Engineer: The site is a mostly helical patch of a bacterial SRPBCC family protein, where greasy side chains lie beside lysines. How does an antibody Fv cover the nonpolar surface while accommodating those charges?

The target: MKYSVSITIDKPVDEVIALFDNVDNMKKWMEGLESFEHISGTPGEVGAKSRLEFKMGKREIEMIETITAKNLPEEFTGTYEAKGVFNIVKNSFEPLPDNKTKYSTEQEFQFKGFMKIIGLLMPGAFKKQSMKYLRDFKTFAESQ

The starting Fv: VH: QVQLQQSRAELARPGASVKMSCKASGYTSTDNIMQWVKQRPGQALEWIGYILASKNYIKNNQKFKDKATLTADKSSSTAYMQLSSLTSDDSAVYYCARKSNDIVYWGQGTTLTVSS VL: DIVLTQSPAILSVTPGDSVSLSCRASQSLDSVVHWYQQRSHESPRLLITYDDDLTSGIPSRFSGNGSGTDFTLNINSVETEDFGMYFCQQISPDSSTFGGGTKLEIK

Folding the sequences together gives this model.
């Protein structure tokens, strides 16, 4: 499953990137994020692995983030592995006129086992959730 | 563009069985879920179940567990539903439906009349 | 099992009126309610997916909102082609349920 989503943020690209690349901000805009724990590699660099724990309603989700590419503003790519799901997220930031930023993500999901059924029944739910994260980041960034 | 062509109307006696079909066309269907829905005249839609033909994975509404049997033939892109032990309550229009991205494609419906 | 209760059962309006149709779930839902229109003698037609996403080709006078247990379909300035039945649907890996429907009819 592959798709792209984007949003316009009313801030200059350098300010947006500074907010995005700050780990301390993740809990401020990512709904449900309970913990972020560095596991291995150099924090914030390619090859770094981190454990993320989310609480989504009554469900608790653990995922392992690996940073695979970092060349901001053009690219920040991470992979996210959870039970039955492998997700590749390429973030990119483009300066726009009037000190605005286009924030885009390219998303790829690879499903195994039961998650294949969920991916076929509700493919639109994944895109909808991705847009929610973009809107929440926009709201956070513009409030700073 | 996907099209779903359902089999012709059926007339059956109580206690009999009928098997109706839903043929998909308009694109290659490798991993797709086909849903089945019942609607009696002037009443709401009732979900019967779905089938994922590529894995022969079936999920039924518990109400229809012993009534409806879902099967599929991947080579012909055709899904089937067999209704058994027919009663007058089984008289309805039966739809097949398939979701592709943001679009739900519906068959034209197959009318079943069960009469004594 | 999730039960969807639609209200009102019948809604009589004049073209140009704005209306809201209710769908209430017996349990909290994580934003997976779809809305269908069904005109007389026709197959259902998808209007809204995932609570509030307007389907391609559906007029913008249709909109959806809600979360948890309460979901709404809104029609701003009803047109003559809008009369018919409206159903909500929930989908999960284990089941799918339709509401009982709301008939939108001319007053």

Analyst: Every structure and outcome here is a model's prediction, with no experimental test behind it. H: and L: mark the antibody's heavy and light chains, each numbered sequentially; unprefixed residues are the target's. At the start, both chains gather around the nonpolar Phe114, Ile117, Ile118, Leu120 and Leu121, while CDR-L2 meets Gly124, Ala125 and Lys128.

Engineer: Give me a call on H:Tyr57Val, L:Tyr50Asn and L:Asp52Ile together: keep, cut, or indifferent?

Analyst: Cut; predicted binding worsens. H:Tyr57 lies against Ile117, L:Tyr50 covers Gly124, Ala125 and Lys128 and hydrogen-bonds to the Gly124 backbone, and L:Asp52 forms a salt bridge with Lys128. The variant has no reliable pose. Losing two rings and a charge could each hurt, but their shares are inseparable.

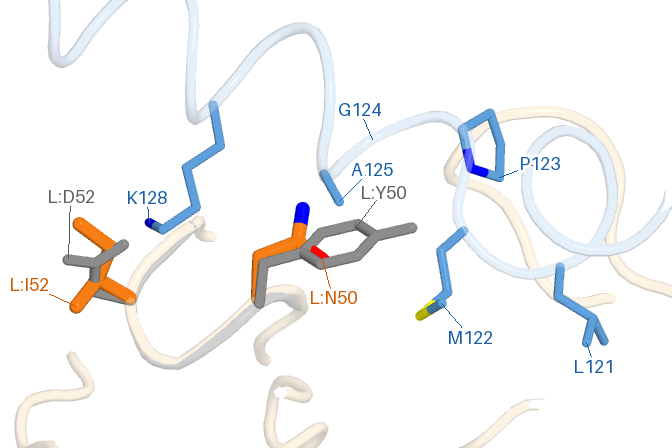
L:Tyr50Asn and L:Asp52Ile, laid onto the earlier pose near Gly124 and Lys128, with old side chains gray, new ones orange and target residues blue. These views use one predicted model apiece and draw its polar contacts as dashes; only those that persist from model to model count as bonds in the text.

Engineer: Does the variant with H:Leu52Phe and L:Tyr50Phe lose affinity?

Analyst: Yes, affinity is predicted to fall, and its placement is uncertain. Phenylalanine may crowd the spot where H:Leu52 meets Leu120, and at L:50 it lacks tyrosine's hydrogen-bonding hydroxyl. Either could be responsible.

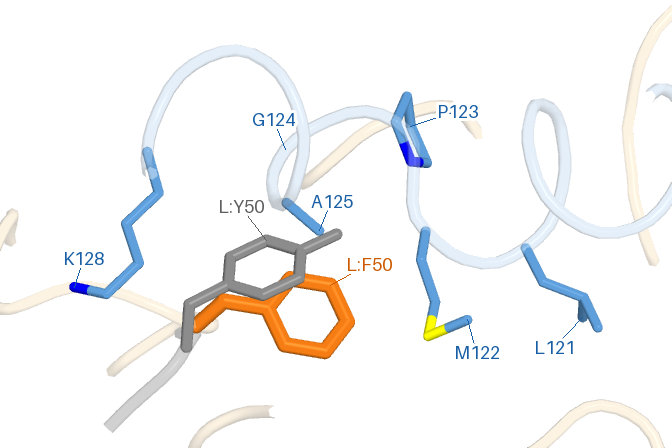
L:Tyr50Phe, laid onto the earlier pose beside Gly124, Ala125 and Lys128.

Engineer: Is H:Ile33Leu tolerated without loss of affinity?

Analyst: No, computed affinity drops. H:Ile33, in CDR-H1, rests on Leu120 and Leu121; with leucine, no convincing pose emerges. The two are isomers, so branching probably matters here beyond simple greasiness.

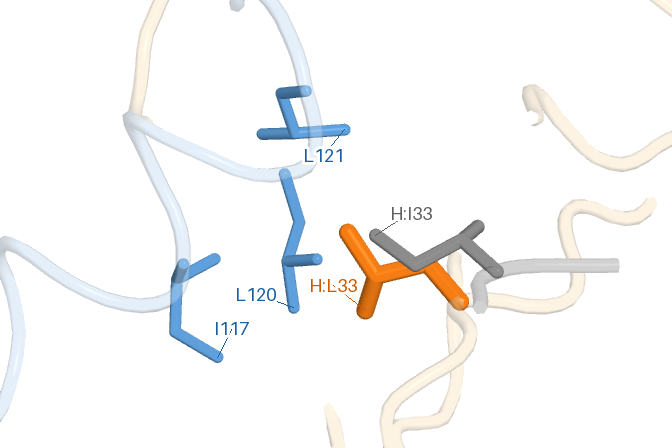
H:Ile33Leu with Ile117, Leu120 and Leu121.

Engineer: Would the Fv bind better or worse after H:Leu52Ile and L:Pro93Val?

Analyst: Better, by prediction, and this becomes the running best. H:Ile52 keeps Leu120 and also reaches Ile117. L:Val93, in CDR-L3, touches Phe114, Ile118 and Leu121, as proline does. Nearby, H:Lys55 now lies along Ile117 and Leu120, and H:Tyr57 gains Phe114. The loops seem to fit the nonpolar patch more closely, though neither substitution can claim that alone.

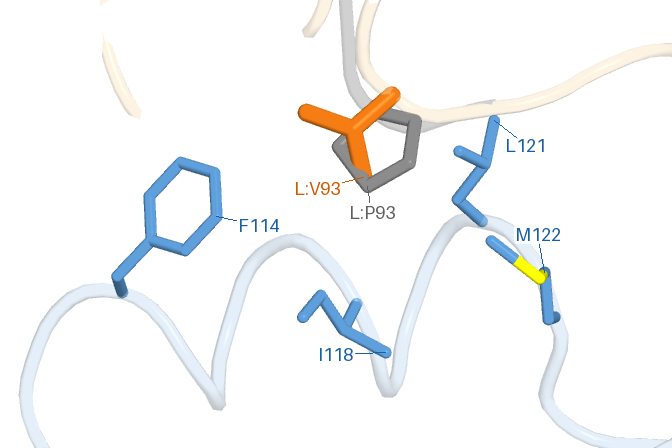
L:Pro93Val with Phe114, Ile118, Leu121 and Met122.

Engineer: Is combining H:Ile52Phe, L:Tyr50Gln and L:Ser92Phe an upgrade or a downgrade?

Analyst: A large predicted downgrade, with no dependable pose. Rings replace the well-seated H:Ile52 and the small L:Ser92, which only grazes Leu121, so crowding is plausible. Glutamine also gives up the flat face that L:Tyr50 spreads over Met122, Gly124, Ala125 and Lys128. All three variants replacing that tyrosine fare worse, but each carries other changes.

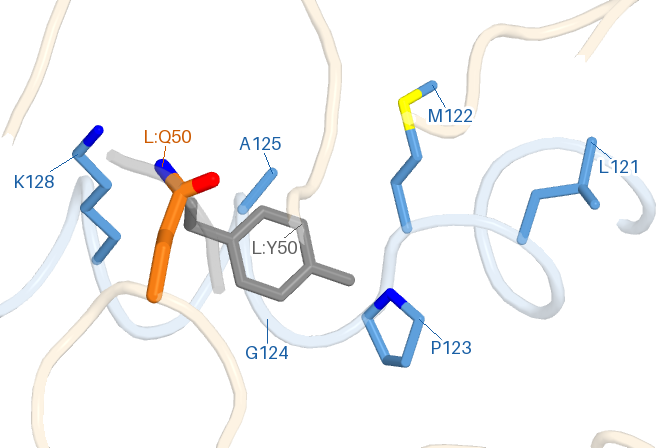
L:Tyr50Gln beside Met122, Gly124, Ala125 and Lys128.

Engineer: What is your call on H:Lys99Gln with L:Ile91Val?

Analyst: Cut; modelled binding weakens. Both original residues just brush Leu121. H:Gln99, in CDR-H3, gains a hydrogen bond to its backbone, L:Val91 skims Met122, and H:Lys55 loses Ile117. The lost packing may count, but the contacts leave the cause unclear. A new hydrogen bond does not guarantee a better design.

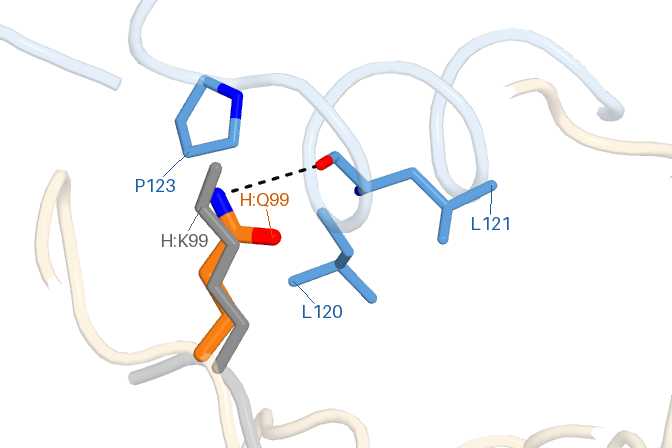
H:Lys99Gln near Leu120, Leu121 and Pro123.

Engineer: Does the H:Tyr57Phe variant lose affinity?

Analyst: No, expected affinity is about the same, and the running best stands. Tyrosine in this CDR-H2 position touches Phe114 and Ile117, while phenylalanine keeps only Ile117. The hydroxyl appears to add little.

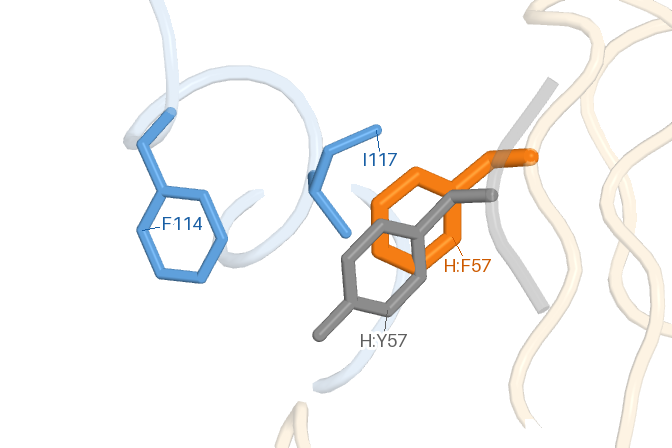
H:Tyr57Phe with Phe114 and Ile117.

Engineer: Is H:Tyr57Gln tolerated?

Analyst: No, predicted affinity falls sharply, and the complex cannot be placed with confidence. Glutamine offers a flexible, polar amide where a ring meets Phe114 and Ile117. Read alongside phenylalanine, this suggests that the broad nonpolar face is what matters.

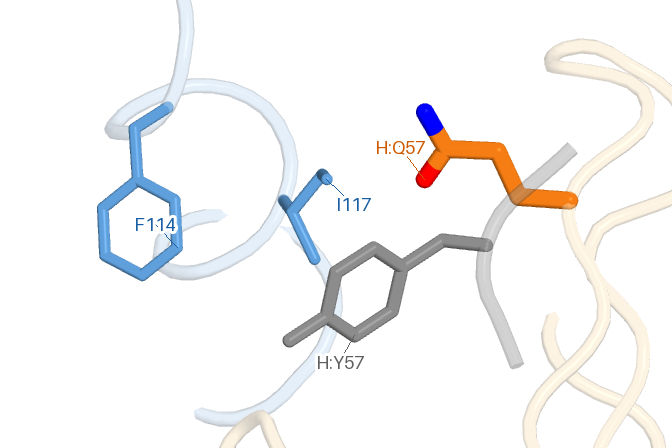
H:Tyr57Gln with Phe114 and Ile117.

Engineer: Would binding be better or worse after L:Val93Arg?

Analyst: Much worse, according to the model, which finds no settled pose. L:Val93 sits among Phe114, Ile118 and Leu121. Arginine would probably push a long, charged side chain between residues that cannot compensate for the water it sheds.

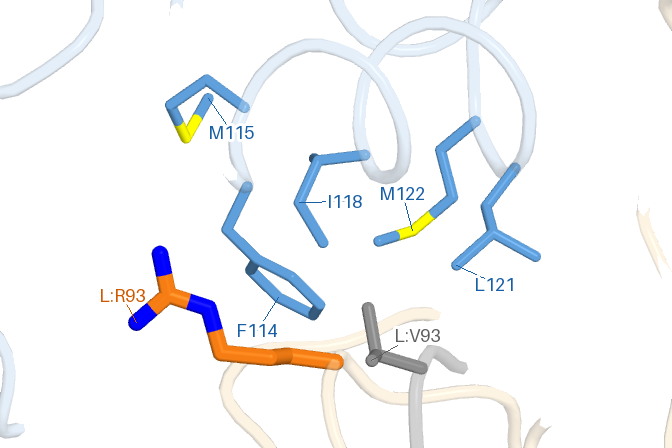
L:Val93Arg with Phe114, Ile118, Leu121 and Met122.

Engineer: Are H:Asp31Leu, H:Tyr50Ile and L:Asp51Trp together an upgrade or a downgrade?

Analyst: Neither; a sideways move in predicted binding, so none is carried forward. H:Leu31 touches Leu120 as aspartate does, while H:Ile50 keeps little of tyrosine's contact with Leu121. L:Trp51 leans on Lys128, where aspartate has no stable partner. H:Ile52 also picks up Leu121, and L:Val32 picks up Met122. Gains and losses may cancel.

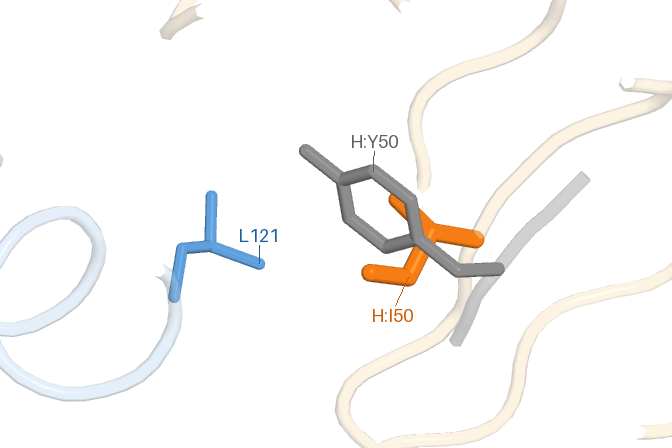
H:Tyr50Ile beside Leu121.

Engineer: Keep, cut, or indifferent on H:Tyr50Trp, L:Thr55Lys and L:Ser92Gly?

Analyst: Keep; computed binding improves, and all three enter the running best. H:Trp50 rests on Leu121 as tyrosine does, perhaps covering it more fully with its larger ring. L:55 has no lasting target contact before or after, and L:92 still only grazes Leu121. Tryptophan is a tempting explanation, but the contacts are essentially unchanged and nothing isolates it.

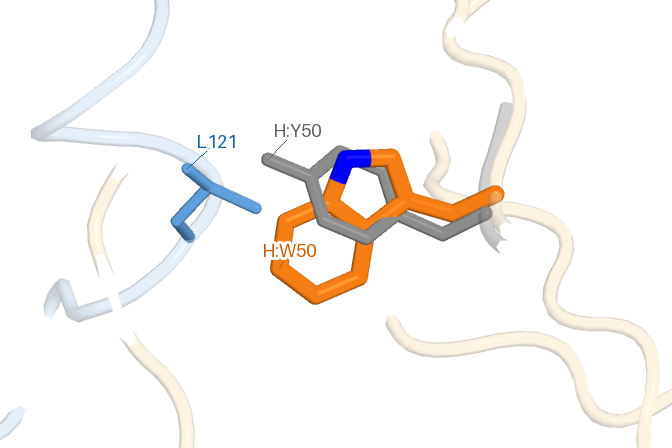
H:Tyr50Trp beside Leu121.

Engineer: Does pairing H:Asp31Tyr with L:Asp53Ser lose affinity?

Analyst: Yes, the predicted loss is large, and no trustworthy pose remains. Serine cannot reproduce the salt bridge from L:Asp53 to Lys128, and tyrosine may be too bulky where H:Asp31 meets Leu120. Leucine at H:31 appears in a neutral combination, which makes me suspect the salt bridge without clearing the tyrosine.

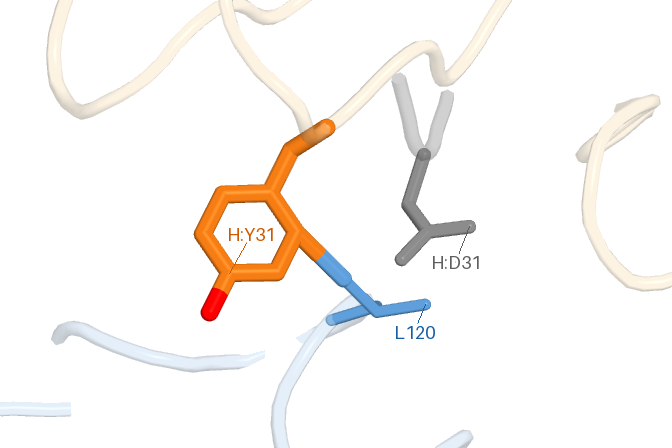
H:Asp31Tyr beside Leu120.

Engineer: Is L:Asp51Tyr tolerated without loss of affinity?

Analyst: Yes, and modelled affinity even improves, making this the running best. Aspartate has no consistent target contact, whereas tyrosine lies against Lys128. L:Val32 gains Met122, although L:Tyr50 loses a backbone hydrogen bond to Lys128. A ring plausibly suits lysine's hydrocarbon stem while the neighbouring aspartates pair with its charge. Tryptophan makes the same contact in the earlier neutral step, where its companions may mask a benefit.

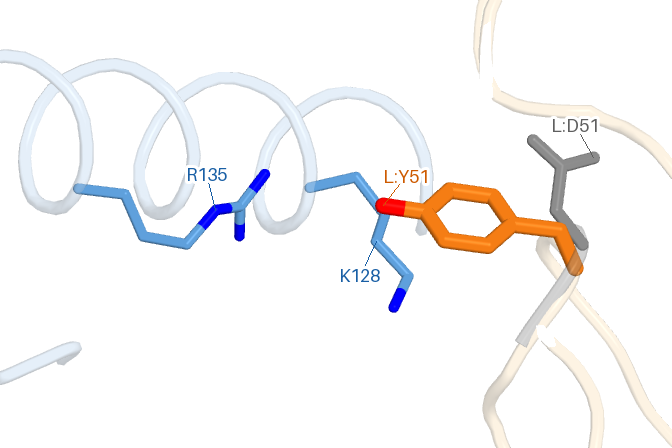
L:Asp51Tyr with Lys128 and Arg135.

Engineer: On this background, would the Fv bind better or worse after H:Tyr57Phe?

Analyst: Neither, it should be similar by prediction, so tyrosine stays. This time phenylalanine retains both Phe114 and Ile117, again suggesting that the ring does the work.

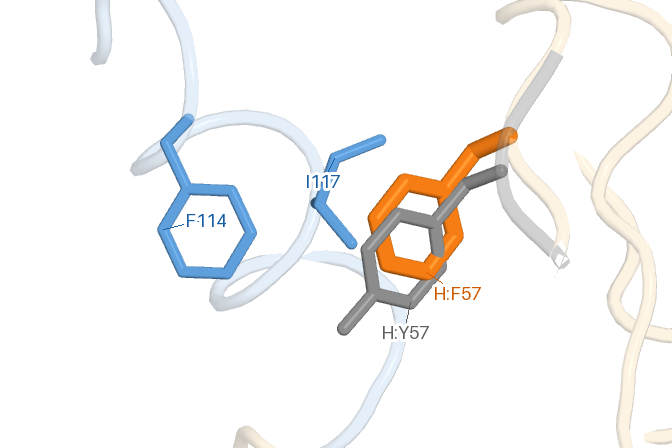
H:Tyr57Phe with Phe114 and Ile117.

Engineer: Which design comes out best overall?

Analyst: The one carrying H:Tyr50Trp, H:Leu52Ile, L:Asp51Tyr, L:Thr55Lys, L:Ser92Gly and L:Pro93Val. It is predicted to bind far better than the start, though confidence in its interface is only moderate.

Its sequence: VH: QVQLQQSRAELARPGASVKMSCKASGYTSTDNIMQWVKQRPGQALEWIGWIIASKNYIKNNQKFKDKATLTADKSSSTAYMQLSSLTSDDSAVYYCARKSNDIVYWGQGTTLTVSS VL: DIVLTQSPAILSVTPGDSVSLSCRASQSLDSVVHWYQQRSHESPRLLITYYDDLKSGIPSRFSGNGSGTDFTLNINSVETEDFGMYFCQQIGVDSSTFGGGTKLEIK

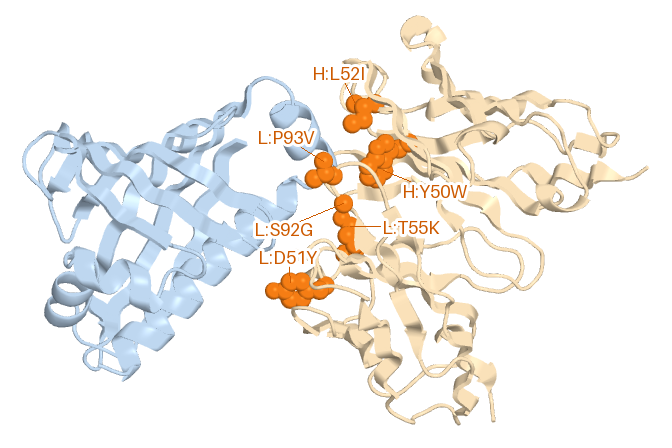
The whole final complex, with the target pale blue, the Fv pale orange and side chains that differ from the start as orange spheres.

Engineer: What does this target want from a binder?

Analyst: The predictions favor closely fitted nonpolar side chains over the helical patch: a tyrosine or phenylalanine ring at H:57 for Phe114 and Ile117, isoleucine at H:33 for Leu121, and a compact residue such as valine at L:93 for Phe114 and Ile118. Tryptophan at H:50 and isoleucine at H:52 belong to improved combinations, with their individual worth unresolved.

Further along, they favor tyrosine at L:50 across Met122 to Lys128, tyrosine at L:51 against Lys128, and aspartates at L:52 and L:53 for its charge. H:Lys99 and H:Asp102 add hydrogen bonds to the backbones of Leu121 and Gly124.

The clearest things to avoid are glutamine at H:57, arginine at L:93 and leucine at H:33. On evidence from combinations only, the predictions also discourage phenylalanine at H:52, replacing L:Tyr50, and removing either salt bridge to Lys128.